# Nanobody changes against an archaeal DUF309 domain-containing protein

Target, a DUF309 domain-containing protein: MPPSAQPLSADEEAALEEGCALFDEGKFWHAHESWEDLWNDLKRRSAASNEILLIQGLIQTAALLLHHQRKNRGGVEKQWAKLKPKLDGWTTAWGLDIATHFTVIQSYAEDAGEWTLRAEHHQLPRA

Starting nanobody, numbered sequentially along the chain: QVQLQESGGGLVQSGGSLRLSCAASRNFGSRYDMGWYRQAPGNQRELVASINPGGITNYVDSVKGRFTISRDIAENTVYLQMNSLNPEDTAVYYCKGYRNRRSYTLEYWGKGTQVTVSS

Backbone model:
Amino acid sequence: MPPSAQPLSADEEAALEEGCALFDEGKFWHAHESWEDLWNDLKRRSAASNEILLIQGLIQTAALLLHHQRKNRGGVEKQWAKLKPKLDGWTTAWGLDIATHFTVIQSYAEDAGEWTLRAEHHQLPRA
Amino acid sequence: QVQLQESGGGLVQSGGSLRLSCAASRNFGSRYDMGWYRQAPGNQRELVASINPGGITNYVDSVKGRFTISRDIAENTVYLQMNSLNPEDTAVYYCKGYRNRRSYTLEYWGKGTQVTVSS
């Protein structure tokens, strides 16, 4: 059975949605910072460990795309290795299609060195 | 990507009232500063009223006592109640949301709504 996530509070949802909007604009550094607010909110209230890992993984997908834009193979590979165990196995969470997002991010990880994909055109999949 | 939408503008006689609404297309939560600005033809856009995350309000002197800013966080909506309107209040009114980060500001504007006060 795939994991499921509990509903977010209003301000937690706002932090998620801010990060999603910035991600869709290709502002991956800004999305990373917005999602760190959510990560800190979840830690503060001792949310389930898989939810804390989920937001960490999402943060790392934004970092991976930043490294991809910089053509930094080592950075891409490092972020992929960290995020993979955090996101693998999710289907949907918090209105997001995590499984599809994971698959798309995997394609960017595999593109390291070839640099054929363009991260600024990627939209974060919704459920 | 328009994230703020104003409504409630229109034509009103001097001394009348209007209530402007600014609806957000996503959940902004409680952590944004929200505000109303206005721009008359030939002028720069000026702050009218603001409300911070703590609920503290600020007003330009020309509207104090006549206008009231408020927000409903659950409805993702900010309001401007405008009483005792006069022709000098005629302008396009814009909603703004912003959040200061350490090294940058997130800033969003609505498209504006026209307020016309006839004598």
């Amino acid at each position: 059975m795939p994991p499921s996530a509990q509903p977010l509070s209003a301000d937690e949802e706002a932090a998620l949605e801010e990060g999603c909007a910035l991600f869709d604009e290709g502002k991956f550094w800004h999305a990373h910072e917005s999602w760190e607010d959510l990560w800190n909110d979840l830690k503060r209230r001792s949310a389930a460990s898989n939810e804390i890992l989920l937001i960490q993984g999402l943060i790392q997908t934004a970092a991976l795309l930043l490294h991809h834009q910089r053509k930094n193979r080592g950075g891409v590979e490092k972020q992929w290795a960290k995020l993979k165990p955090k996101l693998d196995g999710w289907t949907t969470a918090w209105g997001l299609d995590i499984a599809t997002h994971f698959t798309v991010i995997q394609s960017y990880a595999e593109d390291a060195g070839e640099w054929t994909l363009r991260a600024e055109h990627h939209q974060l999949p919704r459920a | 990507q328009v994230q703020l939408q104003e409504s409630g503008g229109g034509l009103v006689q001097s001394g009348g009232s209007l209530r402007l609404s600014c609806a957000a297309s996503r959940n902004f939560g409680s952590r944004y500063d929200m505000g109303w600005y206005r721009q008359a033809p030939g002028n720069q856009r000026e702050l009218v009223a603001s409300i911070n995350p703590g609920g503290i309000t600020n007003y330009v002197d020309s509207v104090k006592g006549r206008f009231t800013i408020s927000r409903d966080i659950a409805e993702n909506t900010v309001y401007l109640q405008m009483n005792s309107l006069n022709p000098e209040d005629t302008a396009v009114y814009y909603c703004k949301g912003y959040r200061n980060r350490r090294s940058y500001t997130l800033e969003y504007w609505g498209k504006g709504t026209q307020v016309t006060v006839s004598s």

All structures and binding outcomes here were computed by a structure prediction model, not measured.

## S30→Y

Taken alone, S30→Y was predicted to make binding far weaker than in the starting design, the current lead. In the binder's CDR1, S30 had hydrogen-bonded to target D11 through both backbone and side chain. The candidate had no reliable pose, perhaps because tyrosine could not hold a hydroxyl so close to the backbone.

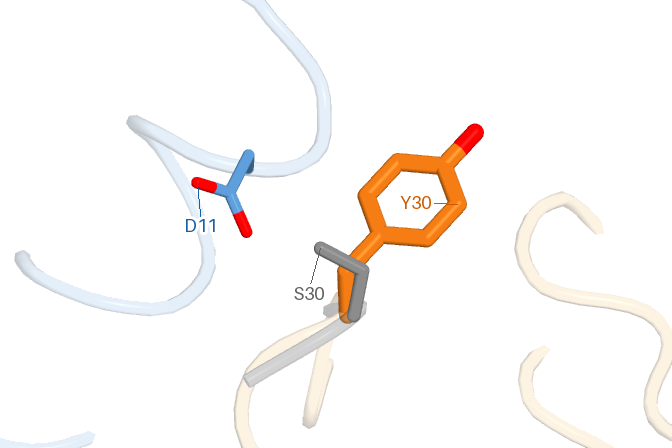
S30→Y beside target D11, with the old side chain gray, the new one orange and target residues blue. Here and below, any dashes link polar atoms that lie close in one sampled model; the text counts only contacts that most of the models share.

## R26→Q

The R26→Q candidate bound worse in the model and was dropped. CDR1's R26 had rested against target E18, whereas glutamine lay against E17. Binder Y32 also stopped packing on E18, though binder Y104 gained a hydrogen bond to the target's H30 backbone. A positive charge probably suited these glutamates better, even without a salt bridge.

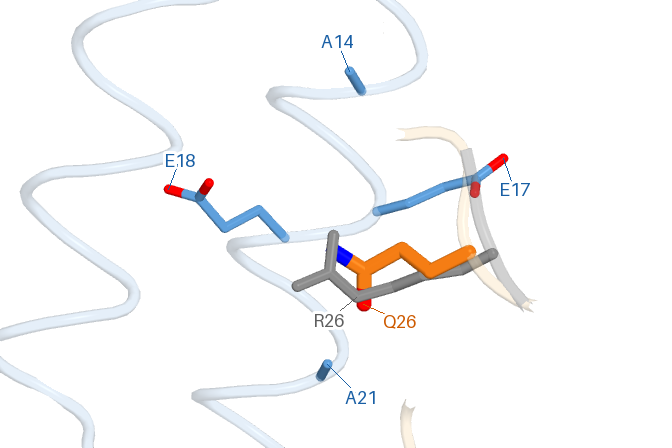
R26→Q with target A14, E17, E18 and A21.

## R31→G, Y32→N and R99→K

Swapped into the current lead, these changes severely impaired predicted binding. In CDR1, R31 had formed salt bridges with target D11 and D41, and Y32 had hydrogen-bonded to E18; CDR3's R99 had paired with E18 and D37. No dependable pose emerged. Removing so many links to acidic residues was a plausible cause, but no single change could be blamed.

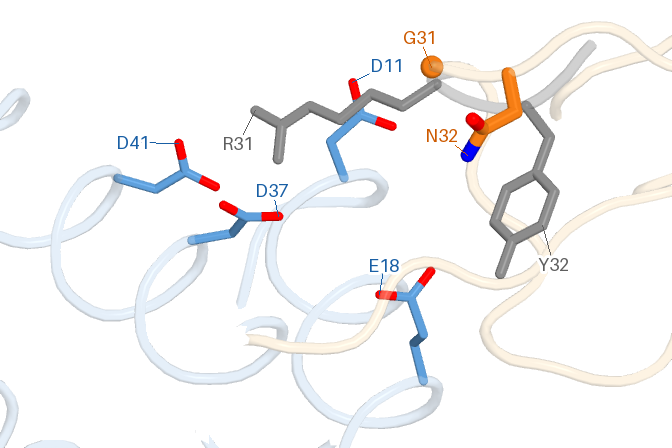
R31→G and Y32→N laid onto the earlier pose, with target D11, E18, D37 and D41.

## S103→Y

As for S103→Y, the binder ended up with better predicted binding and became the current lead. Neither serine nor tyrosine at this CDR3 position touched the target consistently, so the contacts did not explain the gain.

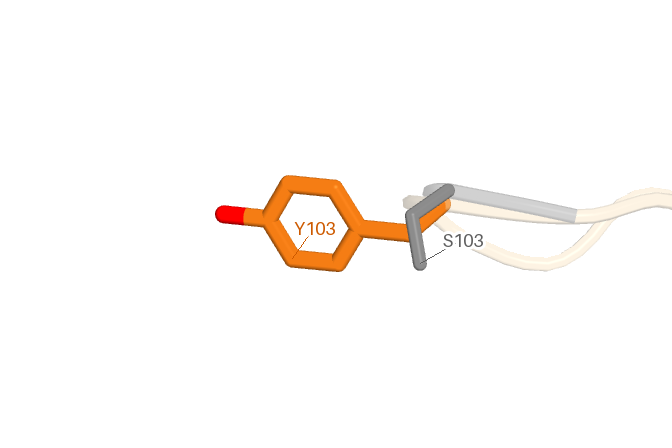
S103→Y, with no target residue close enough to draw.

## G29→R and Y32→G

Given these CDR1 changes, the candidate was expected to fall far short of the current lead. G29 had only grazed target D11 and A14, while Y32 had hydrogen-bonded to E18. The model could not place the candidate with confidence. Arginine may have crowded the target helix, or losing the tyrosine may have outweighed any benefit from added charge.

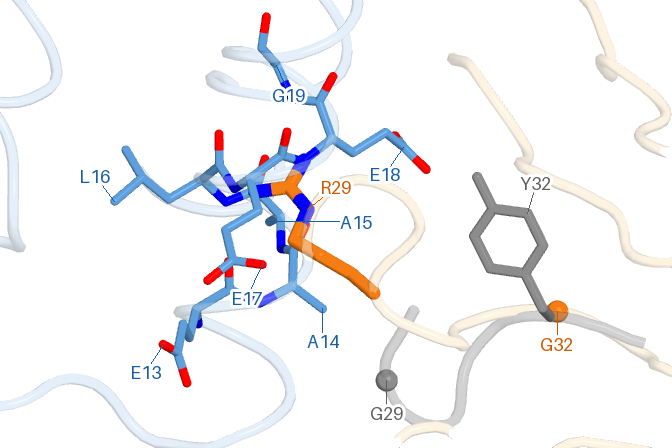
G29→R and Y32→G laid onto the earlier pose, with target residues E13 through G19.

## L106→N

The binder with L106→N greatly underperformed the current lead in predicted binding. CDR3's L106 had packed against target E18 and L22; asparagine kept only a hydrogen bond to E18. Binder R99 also lost its E18 salt bridge, and binder R31 traded packing on D11 for a bond to its backbone. The new polar contact apparently could not replace leucine's nonpolar fit.

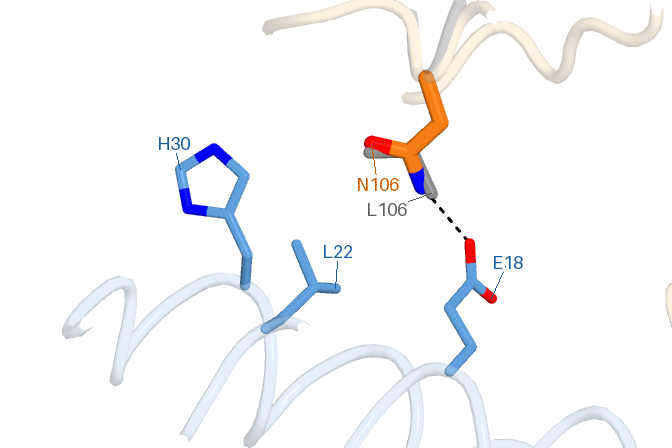
L106→N with target E18, L22 and H30.

## S30→A, R31→S and Y104→Q

This candidate was predicted to bind far less tightly than the current lead. The changes removed CDR1's S30 hydroxyl from target D11, the R31 charge from D11 and D41, and CDR3's Y104 ring from target H30. With both loops altered and no trustworthy pose, their separate costs stayed unknown.

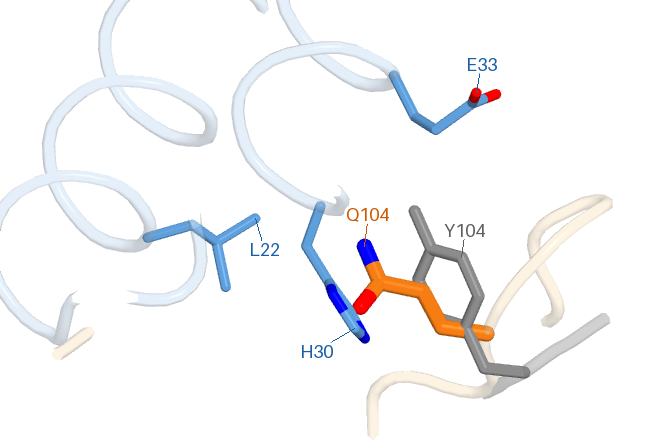
Y104→Q laid onto the earlier pose, with target L22, H30 and E33.

## Y32→K and L106→Y

The candidate with Y32→K and L106→Y bound far worse in the model. In CDR1, K32 replaced a hydrogen bond to target E18 with a salt bridge, while CDR3's Y106 still packed on E18 and L22. Binder Y108 gained a hydrogen bond to E18, but binder R26 and R99 lost their contacts with it. The new partners may simply have displaced the old ones around this busy glutamate.

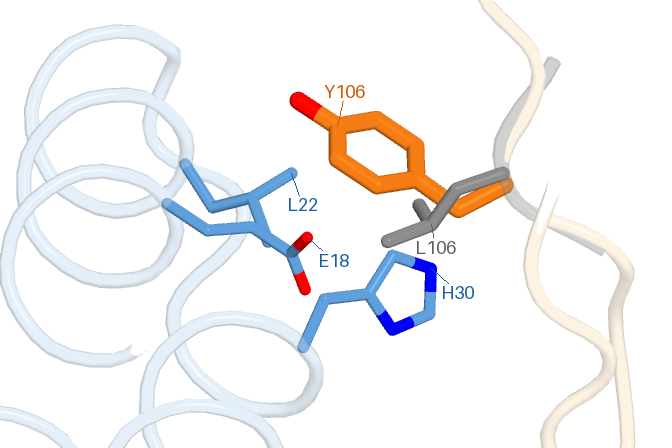
L106→Y with target E18, L22 and H30.

## G54→D and R101→K

Introduced together, G54→D and R101→K boosted predicted binding, and both passed into the current lead. CDR2 position 54 made no lasting target contact before or after. In CDR3, lysine preserved the arginine's salt bridges to target E18 and D37 but not its hydrogen bond to the E33 backbone. Lysine thus seemed sufficient here, though the contacts revealed neither why the pair helped nor which change mattered.

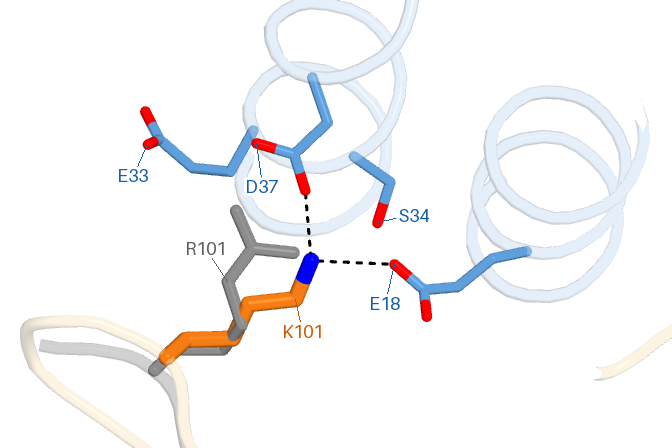
R101→K with target E18, E33, S34 and D37.

## R26→L, N27→F and S30→Y

With these CDR1 changes, predicted binding ended up far worse, and no convincing pose remained. R26 had lain against target E17 and E18, N27 had hydrogen-bonded to A10, E13 and E17, and S30 had held D11. S30→Y had already been damaging alone, so this said little about the other two.

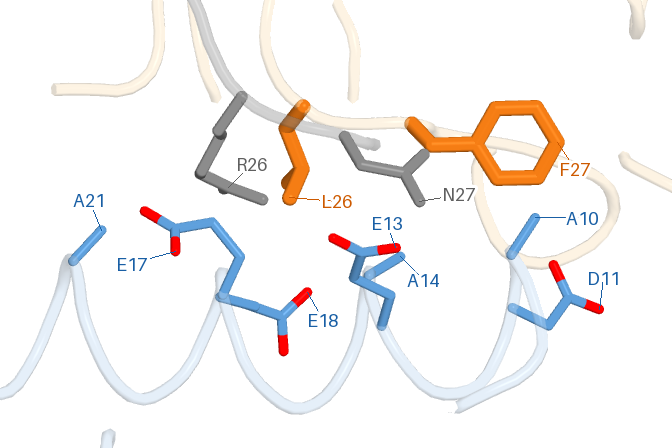
N27→F and R26→L with target A10, D11, E13, A14, E17, E18 and A21.

## L106→R

Given L106→R, the candidate was expected to trail the current lead by a wide margin. Arginine still packed on target E18 and L22, but formed no salt bridge. Binder K101 lost its salt bridge to E18 and binder R31 its salt bridge to D11, despite new packing by binder Y32 and Y103. Together with the asparagine result, this suggested that CDR3 position 106 needed a compact, nonpolar side chain, however acidic its surroundings.

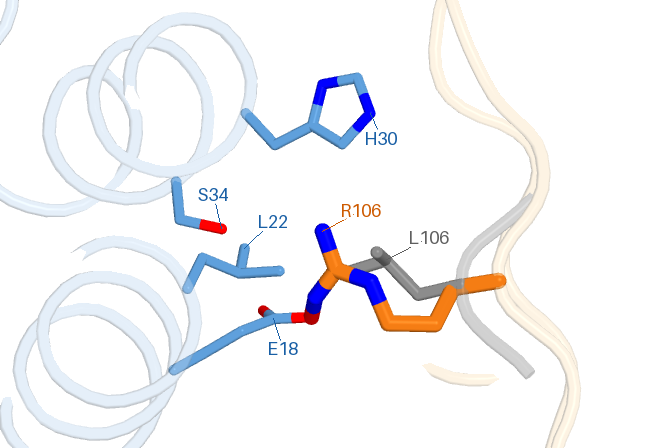
L106→R with target E18, L22, H30 and S34.

## Y32→R and K101→P

The binder carrying Y32→R and K101→P fell far behind the current lead in predicted binding and had no reliable pose. CDR1's Y32 had hydrogen-bonded to target E18, and CDR3's K101 had bridged E18 and D37. Proline removed that charge and may have distorted the loop, but its effect could not be separated from the arginine's.

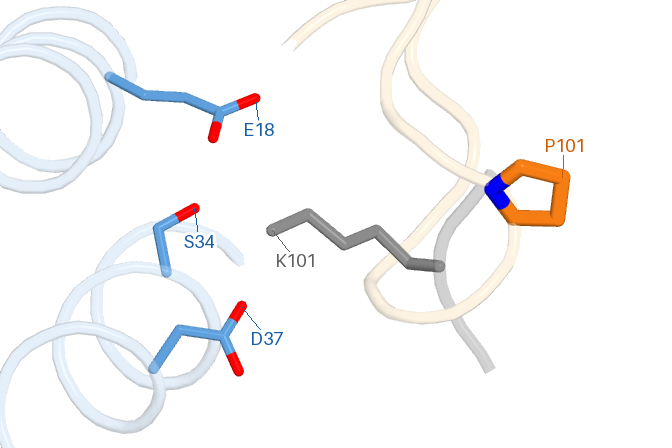
K101→P with target E18, S34 and D37.

## N27→L

On its own, N27→L was predicted to bind about as tightly as the current lead, and was not kept. CDR1's N27 had packed on target A14 and hydrogen-bonded to E13, to the A10 backbone and, through its own backbone, to E17. Leucine instead packed on E17 and E18, while binder R26 left E18 for a salt bridge with E13. That rearrangement apparently compensated for the lost hydrogen bonds.

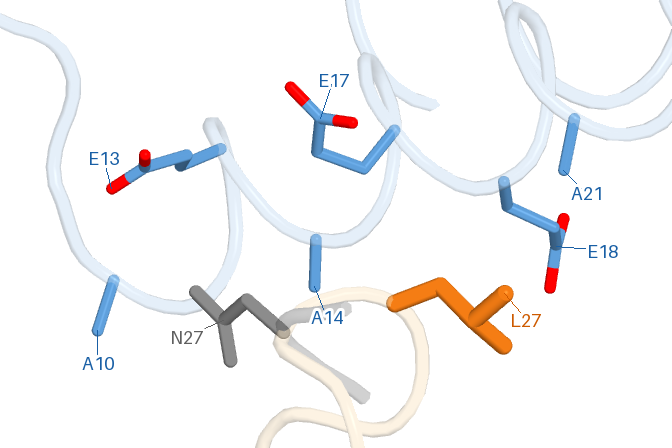
N27→L with target A10, E13, A14, E17, E18 and A21.

## M34→F, Y98→A and N100→R

This candidate bound better in the model and became the current lead with all three changes. Position 34 in CDR1 and positions 98 and 100 in CDR3 had no persistent target contact before or after. Binder R31 exchanged its salt bridge with target D11 for a hydrogen bond to that residue's backbone, and binder R99 lost its salt bridge to E18. These shifts did not explain the gain; altered loop support or extra positive charge might have contributed.

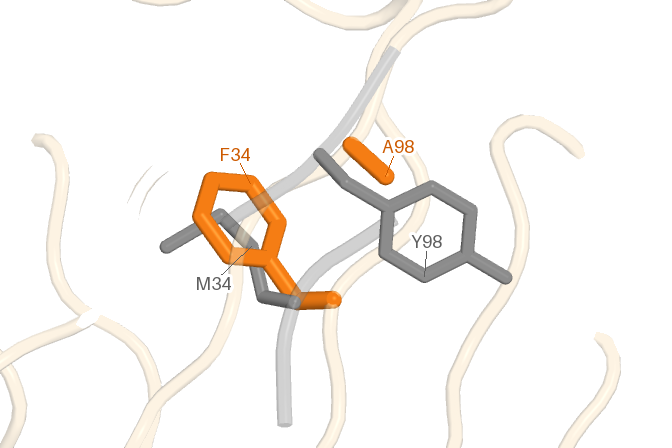
M34→F and Y98→A, with no target residue close enough to draw.

## Y104→I

Swapped into the current lead, Y104→I impaired predicted binding and was set aside. CDR3's Y104 had covered target W29, H30 and E33, but isoleucine reached only the last two. Binder Y103 gained packing on E33, and binder N27 lost its hydrogen bond to E13. A broad ring probably fitted this aromatic patch better than a short, branched chain.

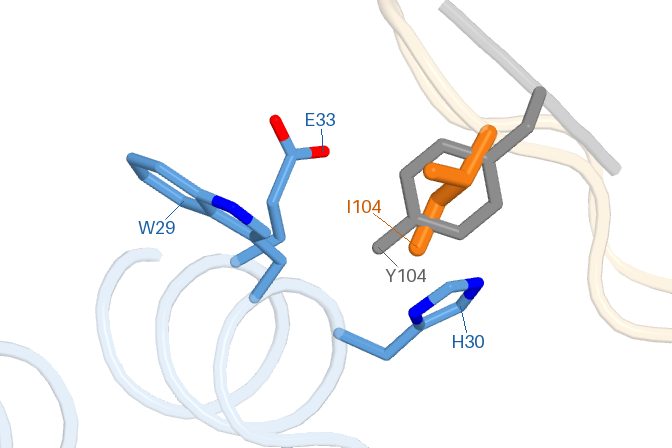
Y104→I with target W29, H30 and E33.

## N27→F, S30→L and Y32→S

These CDR1 changes left predicted binding far worse, with no credible pose. N27 had hydrogen-bonded to target A10, E13 and E17, S30 to D11, and Y32 to E18. Replacing all three probably cost the loop its hold on the helix, though the individual effects were unresolved.

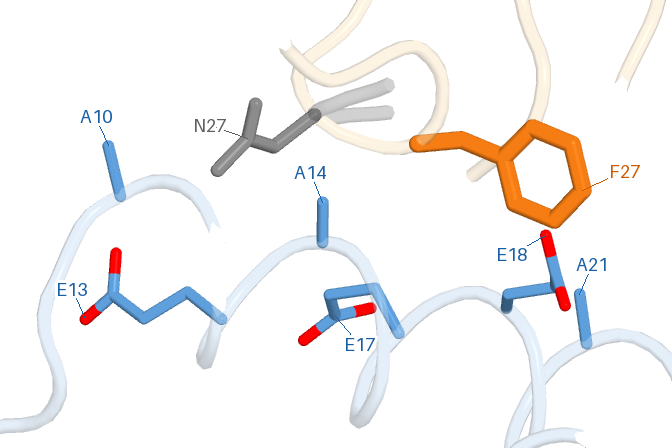
N27→F with target A10, E13, A14, E17, E18 and A21.

## R100→N and K101→G

Given R100→N and K101→G, the candidate was expected to bind far more weakly than the current lead. CDR3 position 100 still made no steady contact, while G101 merely brushed target E33 instead of pairing with E18 and D37. Binder R99 regained its E18 salt bridge, and binder R31 lost its bond to the D11 backbone. The missing lysine was the likelier cause, but the changes removed two positive charges at once.

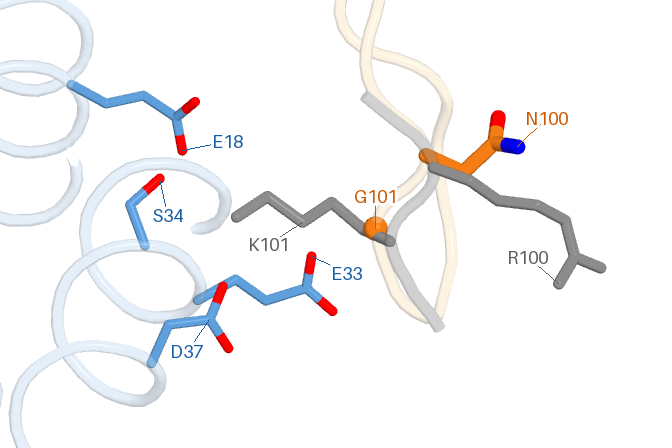
K101→G and R100→N with target E18, E33, S34 and D37.

## R102→K

The binder with R102→K roughly matched the current lead in predicted binding, and the change was not adopted. Neither residue at this CDR3 position held a target contact, and the swap conserved charge.

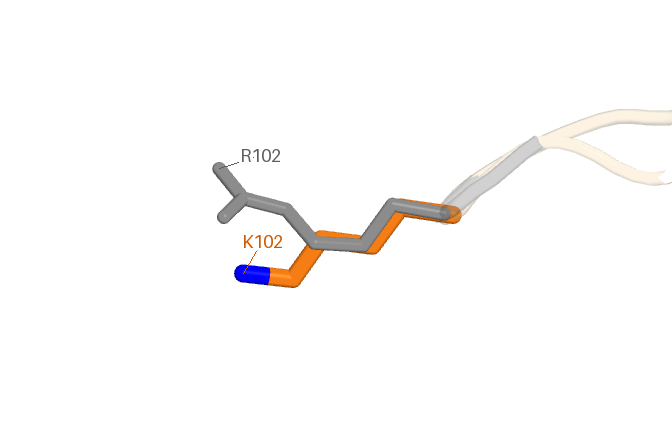
R102→K, with no target residue close enough to draw.

## The resulting design and what the predictions favored

The best design carried M34→F, G54→D, Y98→A, N100→R, R101→K and S103→Y. It had a confidently modelled interface and was predicted to bind far better than the start.

Final nanobody: QVQLQESGGGLVQSGGSLRLSCAASRNFGSRYDFGWYRQAPGNQRELVASINPDGITNYVDSVKGRFTISRDIAENTVYLQMNSLNPEDTAVYYCKGARRKRYYTLEYWGKGTQVTVSS

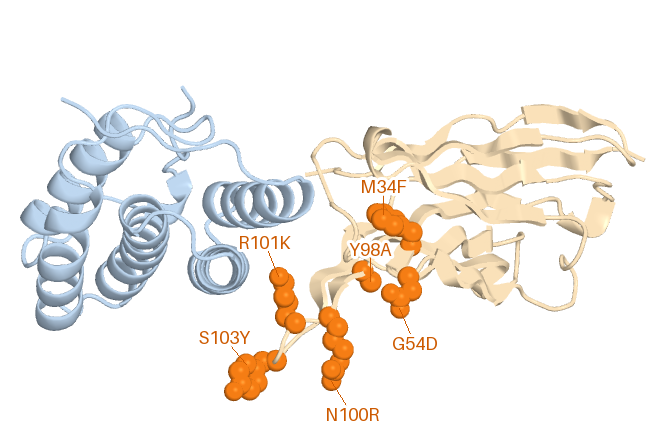
The whole final complex, with the target pale blue, the binder pale orange and side chains differing from the start as orange spheres.

On this acidic, helical surface, the predictions favored positive and hydrogen-bonding side chains at specific sites. In the binder's CDR1, these were R26 against target E17 and E18, a small hydroxyl-bearing S30 at D11, R31 at D11 and D41, and Y32 at E18. In CDR3, R99 paired with D37, and lysine or arginine at 101 bridged E18 and D37. Framework Q3 added a hydrogen bond to target E25. Evidence for R31, Y32, R99 and position 101 came only from combined changes, while position 27 accepted either asparagine or leucine.

The predictions also favored an aromatic binder residue at 104, over target W29, H30 and E33, and leucine at 106, against E18 and L22. They argued against bulk at binder position 30, polar or charged residues at 106, and removing several acid-facing side chains together. Every improvement preserved the chemistry of the main contacts and included changes at positions with no steady target contact.